The chemical problem at this site is that aromatic and aliphatic side chains on the target's strands lie beside loops bearing both positive and negative charges, so a binder has to suit greasy and polar surface at once. The target is a DUF2116 family Zn-ribbon domain-containing protein from Sphingobacteriaceae, and the binder is a 125-residue nanobody. Every structure and change in binding here is computed, not measured.

Target: MERFCLDCNLPLKGRADQKFCSQHCRNNYNNDHKDPQQDPVKAINKILRKNREILKKLNPDGKTKISKQHLLATGFRFDYFTHLYQNKKGNTYHFCYEYGYLSLENEEYLLVTEYKGLMISL

Starting nanobody: QVQLQESGGGLVQAGGSLRLSCAASGHTYSIAGVGWFRQAPGKEREFVGAIRLRDGSTSYADSVKDRFTISRDNAKNTVYLEMNNLKPEDTAVYYCAAAVFDFKLNTGEDDYEYWGQGTQVTVSS

The predicted pose of the binder on its target:
């Protein structure tokens, strides 16, 4: 008999047709359940931001070696990135904003961080 | 591509001072750090010091701590190594190097992608 907010799952009080405890919860629920085909830019940006946060958490010191299996377990999407960097040895790094990854031979990845500093004016 | 050019080397008497310059050109906005290394005849190249461009923090090898100072001039795309109280054992070819990735400890040569040609410093007794 108790009714719950569709977003936060807290008990609802008030009118029987109320689905959310607040406008915040309504907006959050609607955003999370939007059809990705209707807003593909927003959907891609959400993936890129999640990838960025995964790489940031896994690489607090700026250089980390990690298995592909471990990186996949986080929900990381390898095919979504913002840009590439190729070093002088021909290694191609993929970046989700400032956090990057390089495929190594034994199903490992090297995680790196770039810094776009003020060296242009330096 | 980044190009680095050292200058300011030469002959100096023990106890003297010298300032080396490392001028950067090309895609300098992609550089996260600059390091100084030196190689004496018959020895392995060794770390001298580095500056992290994110926050300007510096680190130094114990052998040069308190005698050497790294600074930068953003307007000139140049990093400096000020060497004071020089000793004959400081005699070496000095190299500057640039790191693309931002590591907290940039002491290893493998972390630096771009290298200058080197400048000779000779300290006489």
């Amino acid at each position: 008999m108790e009714r719950f907010c569709l977003d936060c799952n807290l008990p609802l009080k008030g009118r029987a047709d109320q689905k959310f405890c607040s406008q915040h919860c309504r907006n959050n629920y609607n955003n999370d359940h939007k059809d990705p085909q209707q807003d593909p830019v927003k959907a891609i940006n959400k993936i890129l931001r999640k990838n960025r946060e995964i790489l940031k958490k896994l690489n607090p010191d700026g250089k980390t070696k990690i298995s592909k299996q471990h990186l996949l377990a986080t929900g990381f999407r390898f095919d979504y990135f913002t840009h590439l960097y190729q070093n002088k040895k021909g290694n191609t790094y993929h970046f989700c904003y400032e956090y990057g990854y390089l495929s190594l031979e034994n199903e490992e990845y090297l995680l790196v961080t770039e810094y776009k500093g003020l060296m242009i004016s330096l | 591509q980044v190009q680095l050019q050292e200058s300011g080397g030469g002959l100096v008497q023990a106890g003297g001072s010298l300032r080396l310059s490392c001028a950067a050109s090309g895609h300098t906005y992609s550089i996260a750090g600059v390091g100084w290394f030196r190689q004496a005849p018959g020895k392995e190249r060794e770390f001298v010091g580095a500056i992290r461009l994110r926050d300007g923090s510096t680190s130094y090898a114990d052998s040069v701590k308190d005698r050497f100072t790294i600074s930068r001039d953003n307007a000139k795309n140049t990093v400096y190594l000020e060497m004071n109280n020089l000793k004959p054992e400081d005699t070496a070819v000095y190299y500057c190097a640039a790191a693309v990735f931002d590591f907290k400890l940039n002491t290893g040569e493998d972390d630096y992608e771009y290298w200058g040609q080197g400048t000779q410093v000779t300290v006489s007794s």

Numbering is sequential along each chain, with no antibody scheme. A script picks the swaps, and each variant is compared with its parent, the best design so far.

## Proline in CDR2

With L to P at position 53, predicted binding is a step down from the parent. The binder's L53 rests against target Y115 and M119, whereas proline makes no lasting contact. New contacts from binder A32 to target Y115 and binder F103 to target V112 do not compensate. Proline probably lacks the reach, and it may also constrain the loop.

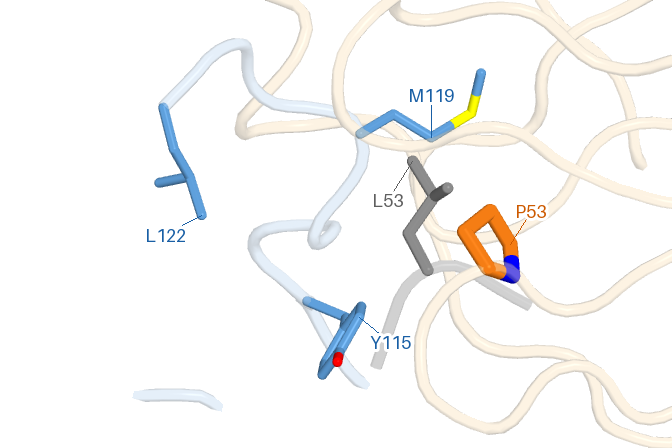
L to P at position 53, with the old side chain gray, the new one orange, and target Y115, M119 and L122 blue. Throughout, dashed lines are the polar contacts of just the one model drawn; the description keeps to bonds found in a majority of the models.

## Hydrophobic swaps in CDR1 and CDR2

The variant with I to F at position 31, A to M at position 32 and R to F at position 54 is expected to lose a great deal of affinity. In the parent, R54 lies against target Y115, which binder I31 and A32 only graze. The variant cannot be placed reliably on the target. Added bulk around one tyrosine could cause crowding, but no single swap can be blamed.

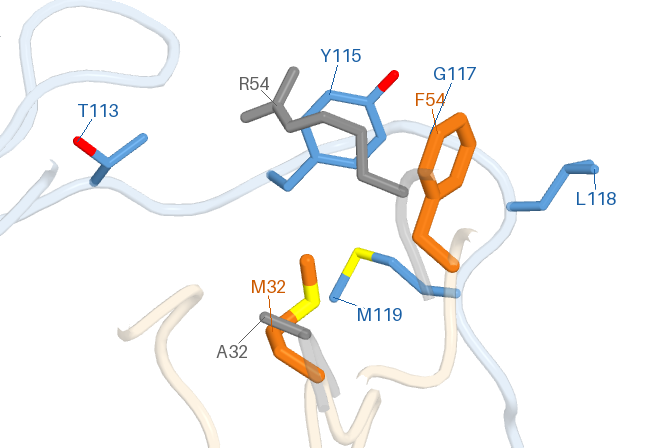
R to F at position 54 and A to M at position 32, near target T113, Y115 and M119.

## Tryptophan in CDR2

Carrying L to W at position 53, the nanobody is predicted to be a stronger binder than the parent. Tryptophan keeps leucine's contact with target Y115 and gives up target M119, so the contacts alone do not explain the gain. A broad indole ring may simply suit the tyrosine better. This variant becomes the parent.

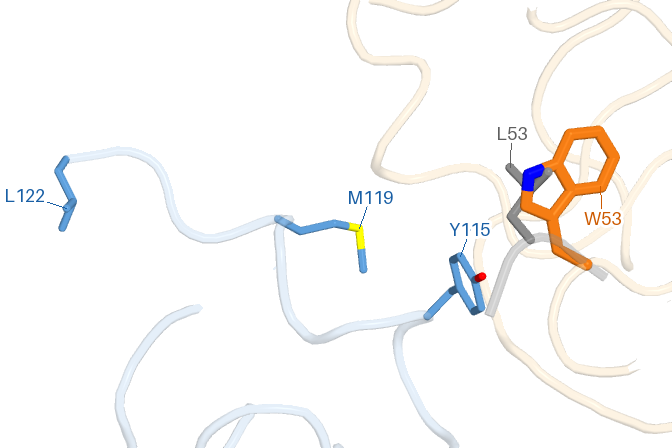
L to W at position 53, beside target Y115, M119 and L122.

## Positions 29, 31 and 113

Upon swapping Y to M at position 29, I to L at position 31 and E to Q at position 113, the complex is predicted to form far less readily. Binder Y29 and I31 hardly engage the target in this parent. Binder E113, however, sits against target N87 and K88 and hydrogen bonds to the K88 backbone. Losing that carboxylate is a plausible cause, though the swaps come together and leave no trustworthy bound structure to inspect.

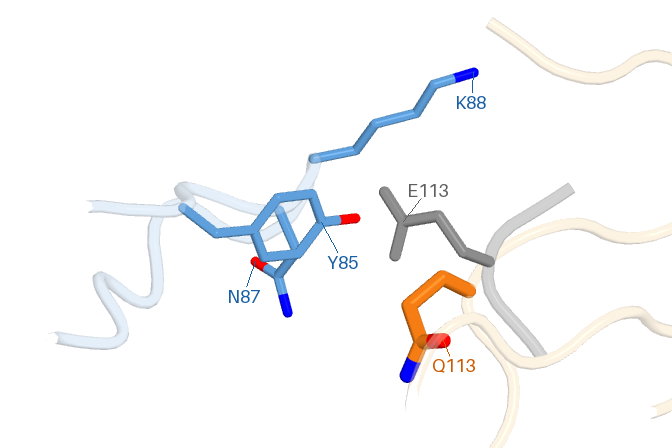
E to Q at position 113, with target Y85, N87 and K88.

## Amides and a lysine in CDR3

The variant combining D to N at position 102, F to N at position 103 and E to K at position 113 is computed to bind much less tightly than the parent. Before the swaps, binder D102 pairs backbone to backbone with target T113, binder F103 covers target G62 and K63, and binder E113 meets target N87 and K88. Afterwards the binding geometry is uncertain. A lysine beside target K88 could be repelled, although either asparagine may contribute too.

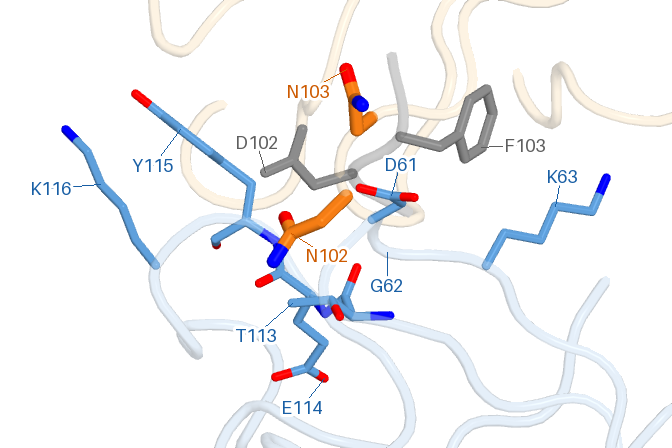
D to N at position 102 and F to N at position 103, overlaid on the parent's pose near target G62, K63 and T113.

## Glycine in CDR1

Y to G at position 29 leaves predicted binding about level with the parent. The tyrosine has no consistent partner, and glycine only brushes target Y115. The ring therefore looks dispensable in this background, but with no gain the parent keeps Y29.

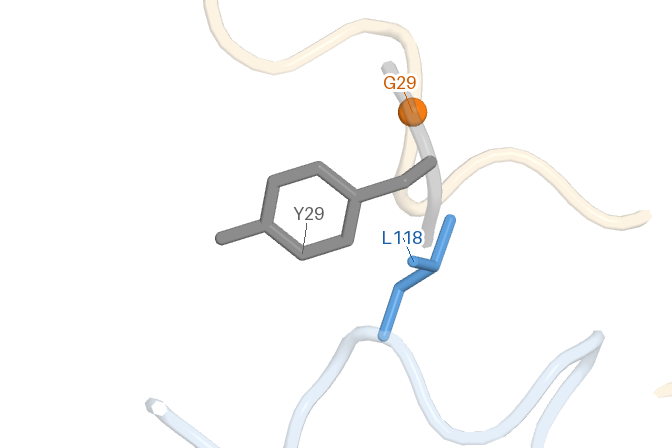
Y to G at position 29, with target L118.

## Tryptophan in CDR3

The variant with F to W at position 101 is expected to lose affinity. Binder F101 nestles among target Y85, Y93, F95 and V112, a hydrophobic patch on the strands. Tryptophan keeps those partners and also reaches target E114, but binder V100 loses target Y85 and binder E113 no longer rests against target K88. The larger ring seems to be accommodated at its neighbours' expense.

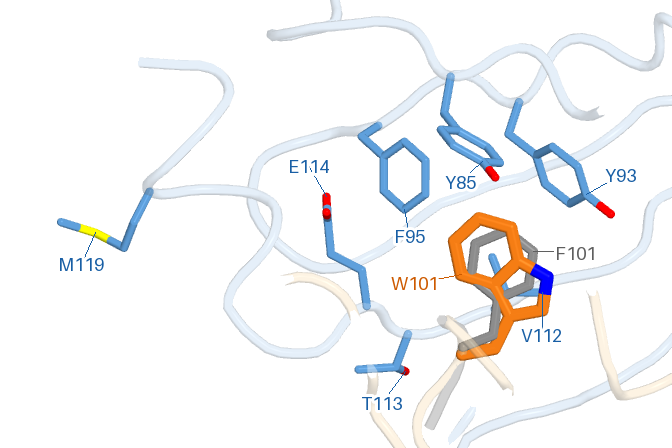
F to W at position 101, among target Y85, Y93, F95, V112 and E114.

## A pair of tyrosines

Carrying F to Y at position 101 and F to Y at position 103, the nanobody is predicted to be a far weaker binder than the parent. Each swap adds only a hydroxyl, one at the target's hydrophobic patch and one by target G62 and K63, yet no convincing complex emerges. Burying a hydroxyl without a hydrogen bond partner is costly, which makes position 101 the likelier, though unproven, cause.

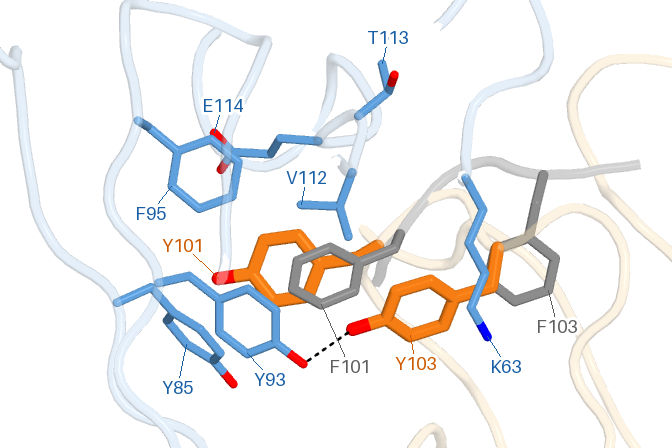
F to Y at positions 101 and 103, with target K63, Y85, Y93, F95 and V112.

## Positions 100, 101 and 111

Upon swapping V to I at position 100, F to Q at position 101 and D to R at position 111, the modelled complex forms much less readily. In the parent, V100 touches target Y85, F101 occupies the hydrophobic patch, and D111 forms a salt bridge with target K63. The new contacts cannot be assigned with confidence. An amide on greasy surface and an arginine facing a lysine are both plausible liabilities.

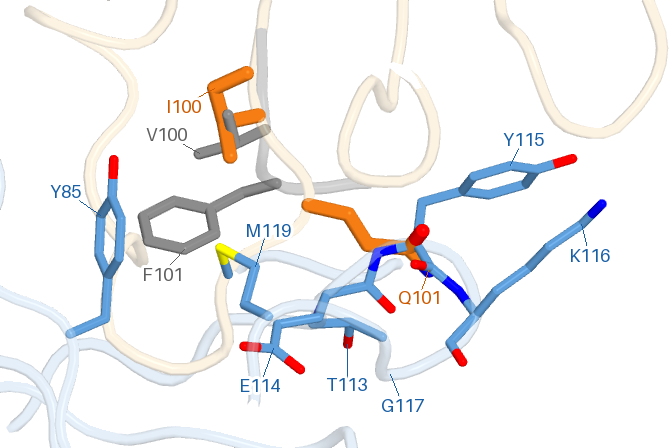
F to Q at position 101 and V to I at position 100, overlaid on the parent's pose near target Y85, T113 and E114.

## Arginine and glutamine

The variant with S to R at position 30 and F to Q at position 103 is computed to bind more tightly than the parent. Binder S30 has no regular partner, while the longer arginine reaches target Y85. Glutamine lies against target G62 and K63, as phenylalanine does, and binder K104 gains a backbone-to-backbone hydrogen bond with target D61. Either swap could be responsible, and both pass into the new parent.

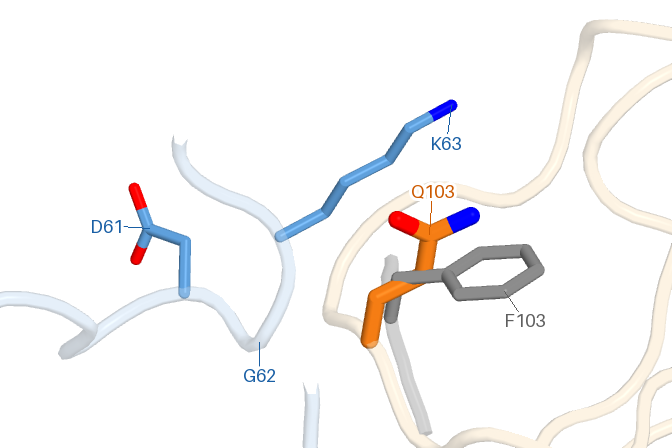
F to Q at position 103, beside target D61, G62 and K63.

## Positions 29, 103 and 109

Together, Y to G at position 29, Q to I at position 103 and E to P at position 109 give a predicted improvement on the parent. Binder position 29 skims target K116 and I120 before and after, and position 109 has no settled contact either way. Isoleucine drops target G62 but stays against target K63, whose hydrocarbon stem can suit an aliphatic partner.

Elsewhere, binder R30 picks up target I120, binder R54 hydrogen bonds to the backbone of target E114, and binder D111 settles against target K63. The loops may be seating differently, but the credit cannot be divided. All three swaps are carried forward.

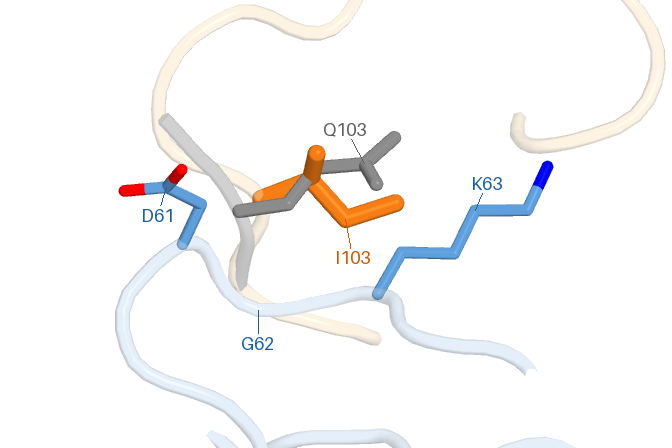
Q to I at position 103, beside target D61, G62 and K63.

## Isoleucine and glycine in CDR3

The variant with V to I at position 100 and Y to G at position 114 is expected to lose affinity. Isoleucine preserves valine's contact with target Y85, but glycine scarcely reaches target K88, on which binder Y114 leans in the parent. Binder E113 also loses target N87 and K88, hydrogen bond included, and a salt bridge gained between binder K104 and target D61 does not make up the difference. The tyrosine may brace this edge of the interface, though it is not tested alone.

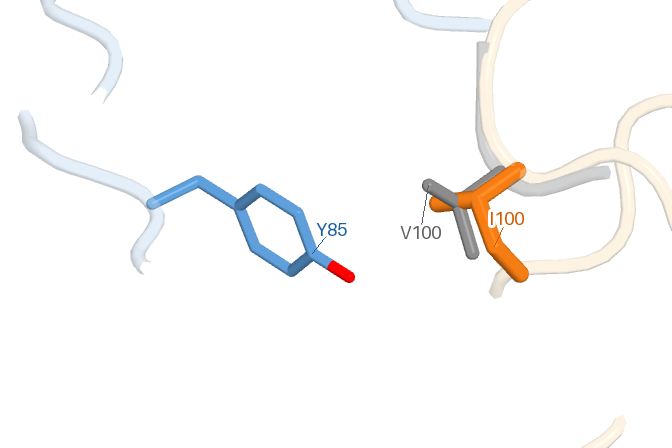
V to I at position 100, next to target Y85.

## Isoleucine at position 101

Carrying F to I at position 101, the nanobody is predicted to be a much weaker binder than the parent. Phenylalanine contacts target Y85, Y93, F95, V112 and T113, while the isoleucine variant finds no dependable placement. This lone swap suggests that hydrophobicity is not enough: a short, branched side chain probably cannot match a flat ring among these aromatics. With tryptophan also falling short, size and shape both appear to matter.

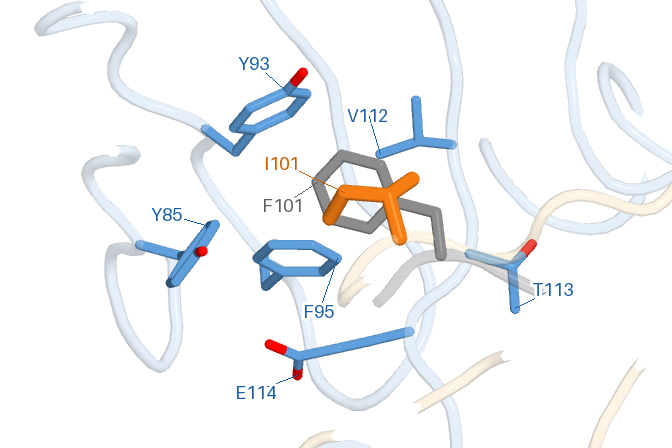
F to I at position 101, among target Y85, Y93, F95, V112 and T113.

## Methionine and asparagine

Upon swapping V to M at position 100 and E to N at position 113, the complex is predicted to form far less readily. Both parent residues engage target Y85, V100 by packing and E113 by a hydrogen bond, and the glutamate also holds target N87 and K88. The variant's contacts are too uncertain to read. A shorter, neutral asparagine might miss those hydrogen bonds, or methionine might crowd the tyrosine.

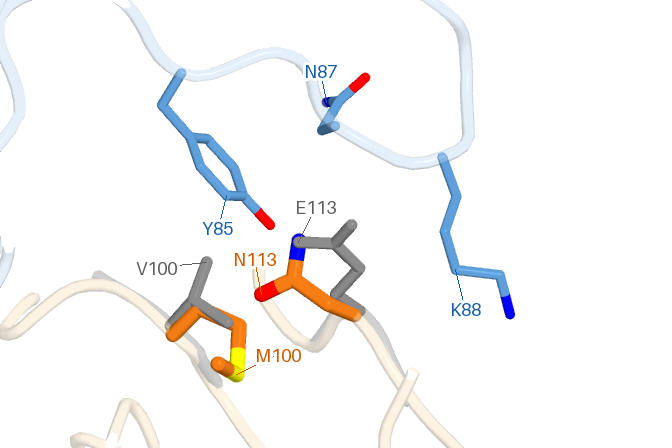
E to N at position 113 and V to M at position 100, overlaid on the parent's pose near target Y85, N87 and K88.

## Serine in CDR1

The variant with R to S at position 30 is computed to bind less tightly than the parent. Arginine lies along target Y85 and I120 and forms a salt bridge with target E114, whereas serine only grazes I120. Binder K104 gains a salt bridge with target D61, which again is not enough. This reversion isolates R30 as a contributor, probably through both reach and charge, so the arginine stays.

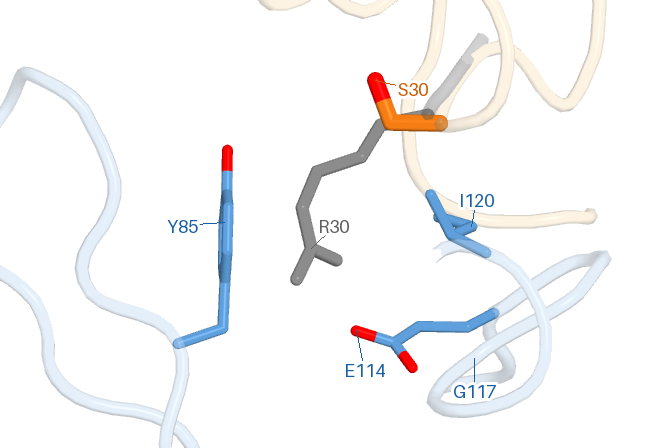
R to S at position 30, with target Y85, E114, G117 and I120.

## What this target wants

The best design carries Y to G at position 29, S to R at position 30, L to W at position 53, F to I at position 103 and E to P at position 109. It is predicted to bind far better than the start, with a confidently modelled interface.

Final nanobody: QVQLQESGGGLVQAGGSLRLSCAASGHTGRIAGVGWFRQAPGKEREFVGAIRWRDGSTSYADSVKDRFTISRDNAKNTVYLEMNNLKPEDTAVYYCAAAVFDIKLNTGPDDYEYWGQGTQVTVSS

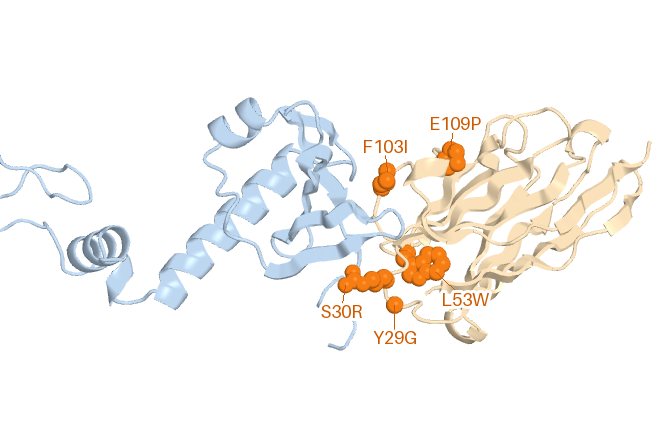
The whole final complex, with the target pale blue, the binder pale orange, and side chains that differ from the start as orange spheres.

The predictions favor phenylalanine at binder position 101, set against target Y85, Y93, F95 and V112. They also favor a long, positive side chain at position 30 to reach target Y85, I120 and E114, and a broad aromatic at position 53 against target Y115. Single swaps support each of these choices.

The evidence elsewhere comes from combined swaps and is less direct. It favors keeping binder V100 against target Y85, the acidic binder E113 by target Y85, N87 and K88, the aromatic binder Y114 on target K88, and the acidic binder D111 opposite target K63. Binder R54, D102 and K104 add hydrogen bonds to the target backbone. Position 103 looks more permissive, with phenylalanine, glutamine and isoleucine all able to meet target K63.

The predictions argue against proline at binder position 53, serine at 30, and a larger, aliphatic or more polar replacement at 101. More tentatively, avoid crowding target Y115 from binder positions 31, 32 and 54 together, stripping the ring from binder position 114, or replacing the binder's acids that face target K63 and K88.